The target is a CNA-B domain-containing protein from Bacilli: MNIPENANIKAQSKNGYEQISYKWKENGETIEARWHTRTLGAPEGQGNTFVVEKTIPGTADGQRCSQQILVGEDKWVSKNDWQKAITDRKNGVSTPEQDKMLTDGHWKE

The starting binder is a nanobody (VHH), numbered sequentially along its chain as the target is: QVQLVESGGGLVQAGGSLRLSCAASGRTSSIAFMGWFRQAPGKEREFVAAIRRSDGSTYYADSVKGRFTISRDNAKNTVYLQMNSLKPEDTAVYYCAALANPSDGSGELPRYYWGQGTQVTVSS

Predicted structure:
């Protein structure tokens, strides 16, 4: 996956970490690659990572907009499952599968 | 793949100026953005400024807007950070960074490459 030279860039400070967003469109879908420092609740050795999100637009026939997180070569998980895994890890109750999802979806810089 | 070498750090009085330089070598055609991050003791590395290789568009953290200017010399694969009106809060190790796209067909994501860092110390 390449960040195209015309990607939109935005930098933000967040609570306890830094983030830079690179956003573009591919095939009607919006892709966002977010570089960030270690977030609160993340493993101490995680370091700086990319998280890649795609937004699939809704359709006129009633399909809703959906968001997915990249966790492998052409492997996506729902953002809902991703966020639940983050919450479960923060609460000390994440499963090994959730932990692997979070590791795979935090792409080392 | 990409090597970055910074220079220009040092000790300066508050209100003063410094200019940082960063020369890139290696697979420089793969670089989409170059820029600067900084890290103060006990803090996370934070974004300072970036410049897009293709069109020279610039981006700044709010804390440095109006005081710092990033520029480039594409012929030398070098970026500069002009730091004016320096404050003690600007004291940090400044890291040059290059965001590079992977080789075609590799299946990898873009990667940051980092310099060794240069110390900037701003005294009162």

All structures and effects on binding described here come from computer prediction, not from measurement.

## Candidate 1: P102N

P102, in the binder's CDR3, rests against the target's M1. With asparagine there, predicted affinity is lower, and the starting design remains the running best. The complex has no dependable pose, so new contacts cannot be read. Proline probably helps both by stiffening the loop and by offering methionine a nonpolar surface.

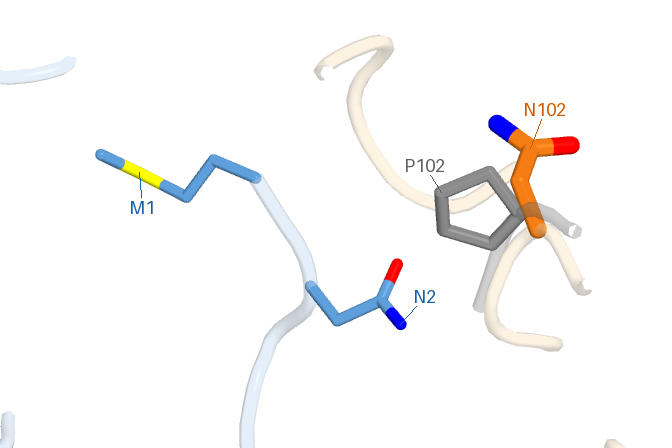
P102N near target M1 and N2, with the old side chain in gray, the new one in orange and target residues in blue. Only one of the repeated predictions is pictured each time, with dashes for its possible hydrogen bonds; some don't hold up in repeat predictions, and the text doesn't count them.

## Candidate 2: S54D

The binder's S54 sits in CDR2, against target E5. Aspartate gives lower predicted affinity and is not kept. Where this variant docks is uncertain, but a carboxylate placed beside a glutamate would plausibly be repelled where a neutral serine is not.

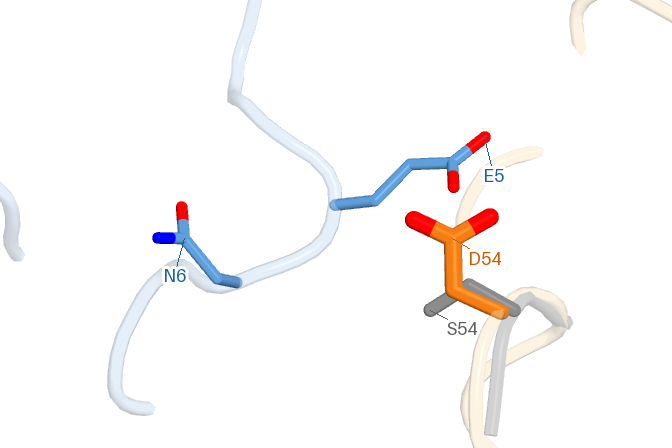
S54D, laid onto the earlier design's pose, with target E5 and N6.

## Candidate 3: E108R

In CDR3, the binder's E108 makes a backbone-to-backbone hydrogen bond with target M1. Predicted affinity is lower after this charge reversal, so the glutamate stays. No reliable pose emerges, and the old contact does not explain the loss, since arginine has the same backbone groups.

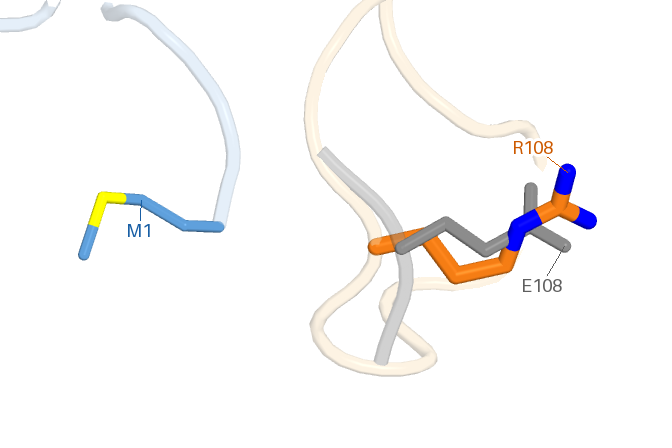
E108R beside target M1.

## Candidate 4: A32I

A32, in the binder's CDR1, has no consistent contact with the target. Isoleucine raises predicted affinity, making this the running best. I32 reaches target I3, and the gain likely comes from burying hydrophobic surface that alanine is too short to cover. Elsewhere, a close approach of like charges, binder E46 and target E18, drops out of the model, though its part in the result is unclear.

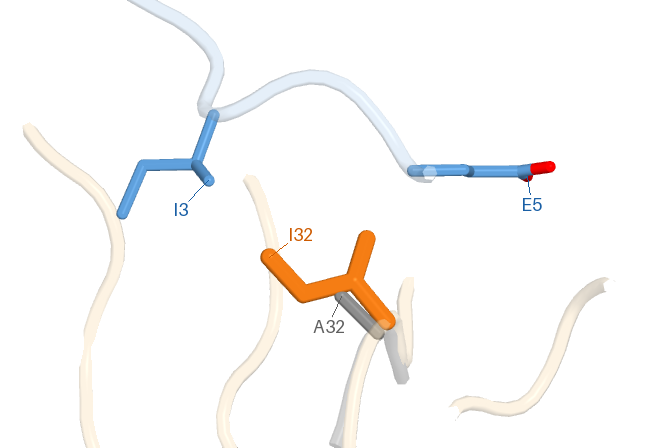
A32I with target I3 and E5.

## Candidate 5: L109A

The binder's L109, in CDR3, lies among target M1, V52 and W107. Trimming it to alanine lowers predicted affinity, and the A32I design remains the running best. The variant cannot be placed with confidence. A lone methyl group presumably leaves much of this hydrophobic patch unfilled.

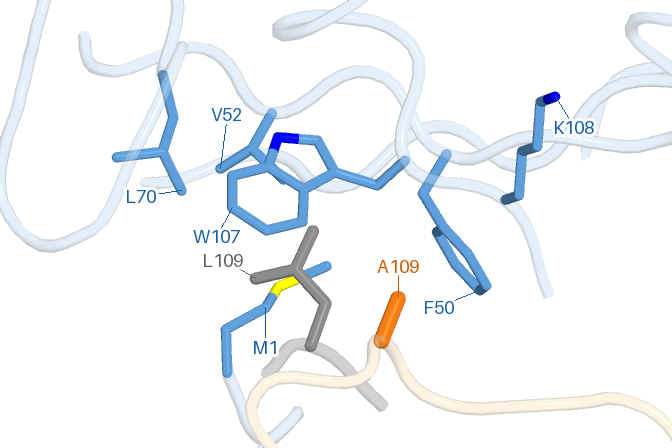
L109A among target M1, F50, V52, L70, W107 and K108.

## Candidate 6: N101H

N101 of CDR3 touches target N2 and hydrogen-bonds to the backbone of target I3. Predicted affinity is much lower with histidine, which is discarded. There is no trustworthy pose to inspect. Histidine can form hydrogen bonds, but its ring is bulkier than an amide and may present its polar atoms in the wrong places.

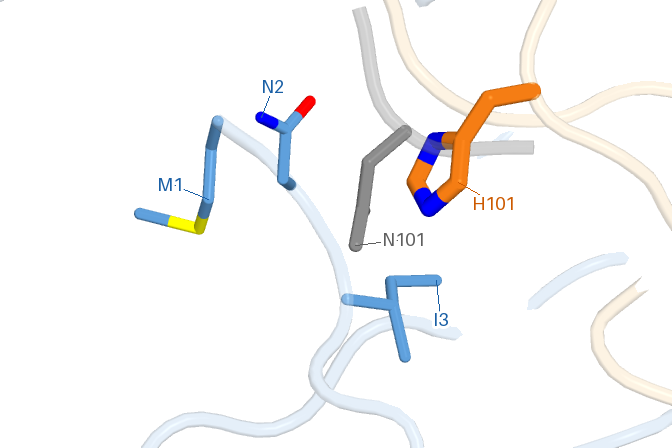
N101H alongside target M1, N2 and I3.

## Candidate 7: E108Q/Y112W

Both changes fall in CDR3, where E108 pairs with the backbone of target M1, and Y112 hydrogen-bonds to target Y22 while leaning on W35 and F50. Together they give much lower predicted affinity, and neither is kept. The docking is unresolved, and the loss cannot be assigned to either change. One possibility is that tryptophan, larger and lacking the hydroxyl, fits poorly among the target's aromatic rings.

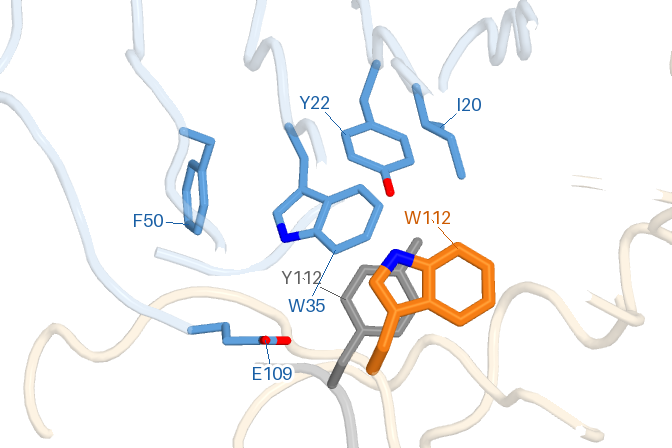
Y112W with target I20, Y22, W35, F50 and E109.

## Candidate 8: R52L

From CDR2, the binder's R52 hydrogen-bonds to the backbone of target E5 and A7 and lies against N6. Leucine leaves predicted affinity much lower, so arginine is retained. The model settles on no convincing pose. This target loop seems to need a long hydrogen-bond donor for its carbonyls, and leucine's side chain has nothing to donate.

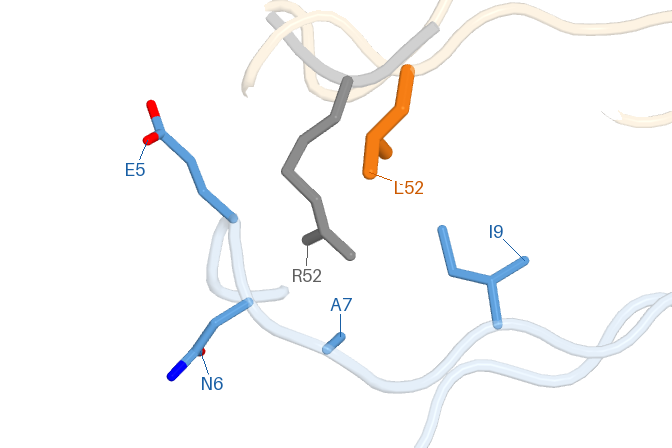
R52L near target E5, N6, A7 and I9.

## Candidate 9: N101V/P110D

These CDR3 positions share a partner: N101 bonds to the backbone of target I3 and touches N2, while P110 sits against I3. Predicted affinity is much lower for the pair, and the running best stands. The binding geometry is uncertain, and either change could be responsible. Valine has no polar group to replace the amide, and aspartate both loosens the loop and brings charge next to a hydrophobic residue.

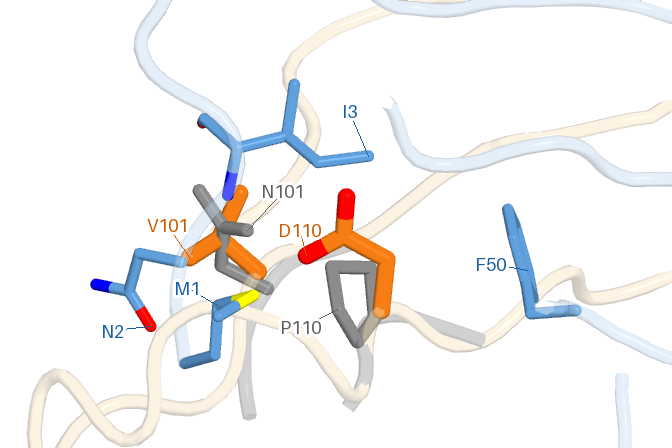
N101V/P110D, laid onto the earlier design's pose, with target M1, N2, I3 and F50.

## Candidate 10: N101S

Here the binder's N101, with its contact to target N2 and its bond to the I3 backbone, becomes serine. The result is much lower predicted affinity, and the change is dropped. No firm pose is obtained, but serine may simply be too short to make the bond. Taken with histidine, this suggests that polarity is not enough and that the site depends on asparagine's particular length and shape.

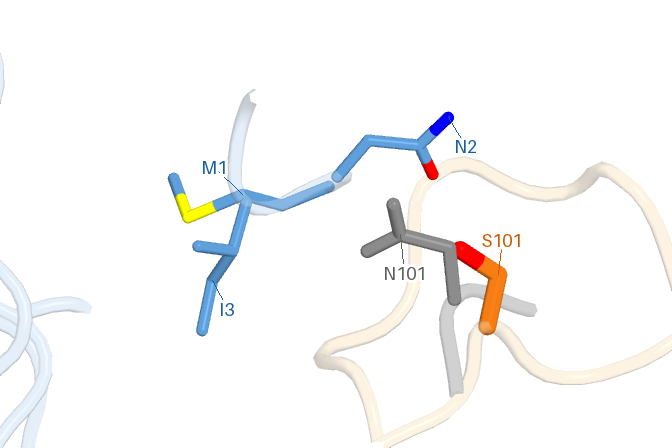
N101S, laid onto the earlier design's pose, with target M1, N2 and I3.

## Candidate 11: G107H

The binder's G107, in CDR3, only grazes target E73 and W107. With histidine, predicted affinity is essentially unchanged, and the A32I design stays the running best. H107 does meet E73 and hydrogen-bonds to it. There is evidently room for a side chain, but the new bond may do little more than replace bonds to water.

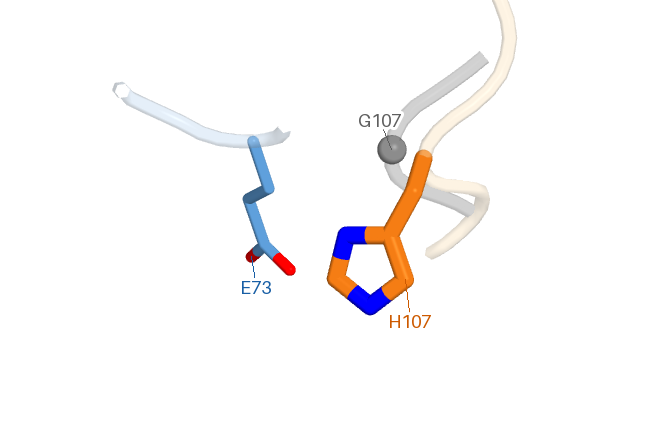
G107H beside target E73.

## Candidate 12: E108Y

The binder's E108, which engages the target through its backbone bond to M1, now becomes tyrosine. Predicted affinity is much higher, and A32I/E108Y becomes the running best.

Y108 keeps the backbone bond, lays its ring against target E73 and W107, and adds a hydrogen bond to the backbone of D74. Nearby, binder P102 regains contact with M1, and binder R111 bonds to the backbone of target E109. Tyrosine probably suits this spot because it combines a broad, flat surface with a polar tip. Removing a negative charge near E73 and D74 may help, but is unlikely to be the whole story, since arginine removed it too and lowered predicted affinity.

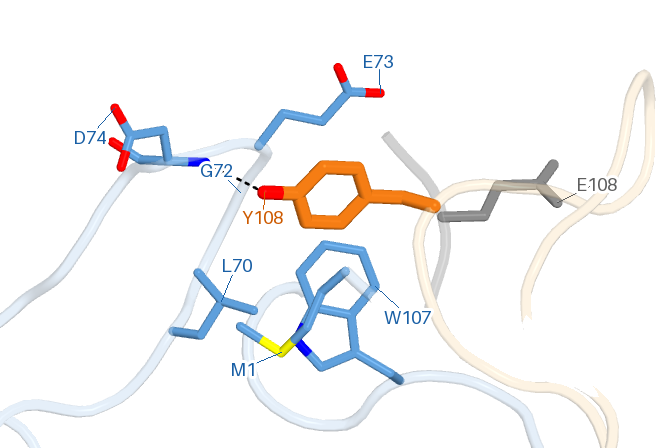
E108Y with target M1, L70, G72, E73, D74 and W107.

## Candidate 13: F33Y

F33, in the binder's CDR1, nestles against target I9 and Y22. Adding a hydroxyl makes predicted affinity much lower, so phenylalanine stays. The variant's placement is unreliable. The ring likely occupies a snug, largely nonpolar site, where a hydroxyl would either clash or be buried without a partner.

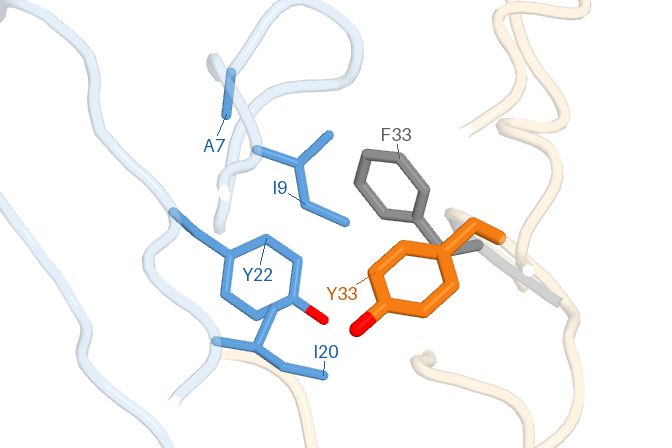
F33Y, laid onto the earlier design's pose, with target A7, I9, I20 and Y22.

## Candidate 14: G107R/L109I

In the running best, binder G107 has no lasting target contact, and its CDR3 neighbor L109 touches target M1 and W107. The double change gives higher predicted affinity, and both substitutions join the running best.

R107 hydrogen-bonds to the backbone of target K108, while I109 keeps the leucine's contacts and also reaches F50. Binder Y108 now touches target L70, although the P102 contact with M1 and the R111 bond to target E109 are lost. Arginine's reach or a better hydrophobic fit by isoleucine could each account for the gain, and neither is tested alone.

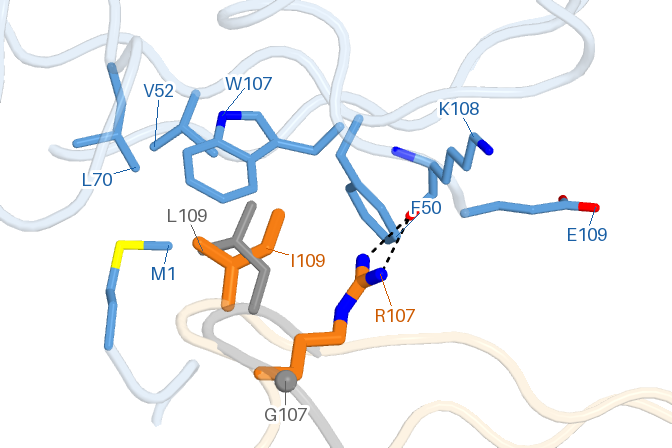
G107R/L109I with target M1, F50, V52, L70, W107, K108 and E109.

## Candidate 15: L99S

Near the start of CDR3, L99 sits against the rings of target Y22 and F50. Predicted affinity falls sharply with serine, and leucine is kept. No well-defined complex results. A small polar residue would be expected to leave a gap against these aromatic surfaces.

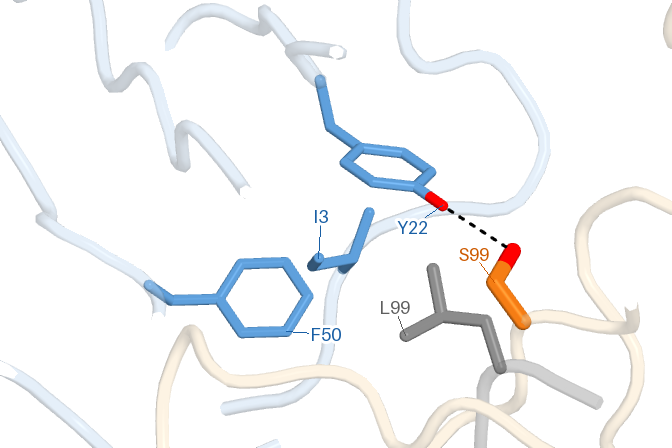
L99S near target I3, Y22 and F50.

## Candidate 16: L99Y/Y112G

Binder L99 and Y112 both touch target F50; L99 also contacts Y22, while Y112 hydrogen-bonds to Y22 and rests on W35. This combination has much lower predicted affinity and is set aside. With the pose in doubt and the changes made together, the cause stays open. Glycine removes the whole side chain at 112, and a tyrosine at 99 may be too bulky or badly angled to stand in for it.

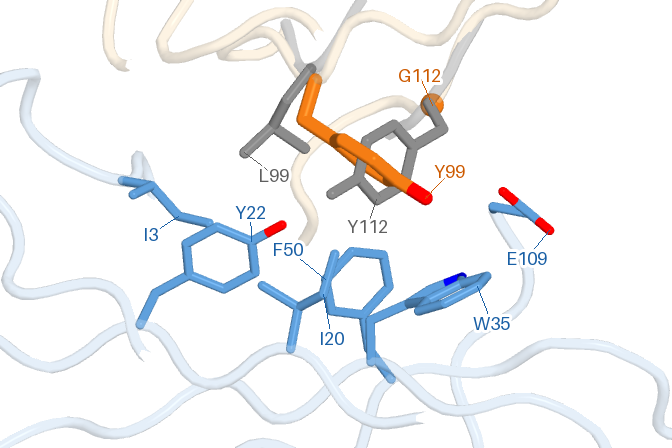
L99Y/Y112G with target I3, I20, Y22, W35, F50 and E109.

## Candidate 17: Y108F/R111I

Binder Y108 hydrogen-bonds to the backbones of target M1 and D74 and contacts L70, E73 and W107. R111, also in CDR3, only brushes target F50 and E109. Predicted affinity is much lower with both replaced, so the running best is unchanged.

F108 keeps the ring contacts and the M1 backbone bond, and also rests against M1, but the bond to D74 is gone. I111 makes only glancing contact with target E109, whose backbone gains a bond from binder R107. The missing hydroxyl is a plausible cause, but so is the loss of R111's positive charge near E109, and this candidate cannot separate them.

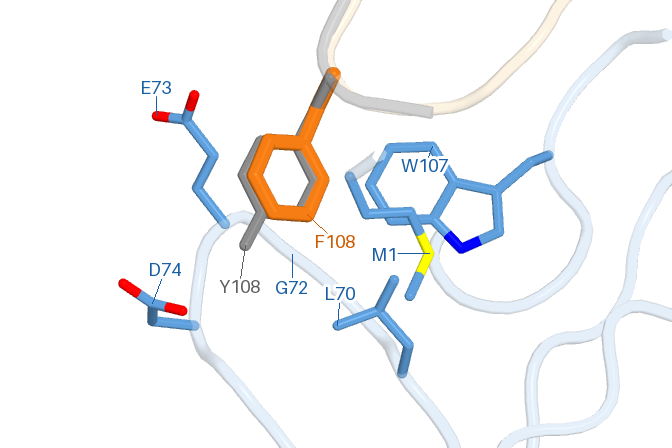
Y108F with target M1, L70, G72, E73, D74 and W107.

## The final design and what the target wants

The best design overall is A32I/G107R/E108Y/L109I, with a confidently modelled interface and much higher predicted affinity than the start: QVQLVESGGGLVQAGGSLRLSCAASGRTSSIIFMGWFRQAPGKEREFVAAIRRSDGSTYYADSVKGRFTISRDNAKNTVYLQMNSLKPEDTAVYYCAALANPSDGSRYIPRYYWGQGTQVTVSS

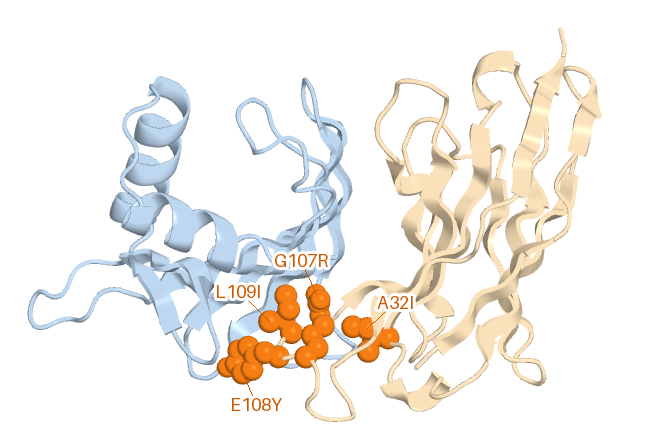
The whole final complex, with the target in pale blue, the binder in pale orange and the side chains that differ from the start as orange spheres.

The predictions favor a binder that covers the target's hydrophobic surface closely. That means isoleucine at binder position 32 against target I3, phenylalanine at 33 against I9 and Y22, leucine at 99 against Y22 and F50, and leucine or isoleucine at 109 against M1 and W107. Binder Y112 adds an aromatic ring and a hydrogen bond to Y22, though it is changed only in combination. Framework residues F37, F47 and W114 extend the modelled interface over target A11, I20 and W35, but are never varied.

They also favor well-placed hydrogen bonds to the target's exposed backbone, from binder R52 to E5 and A7, and from N101 to I3. Tyrosine at binder 108 gives the largest predicted gain, with its ring against target L70, E73 and W107 and a bond to the D74 backbone. Position 107 tolerates larger side chains, with arginine favored in the company of I109.

The predictions argue against shrinking binder residues 99 or 109, adding a hydroxyl at 33, putting an acid at 54 beside target E5 or an arginine at 108, and giving up R52, N101 or P102. They also give little reason to value a hydrogen bond for its own sake, since H107 makes one with no gain in predicted affinity.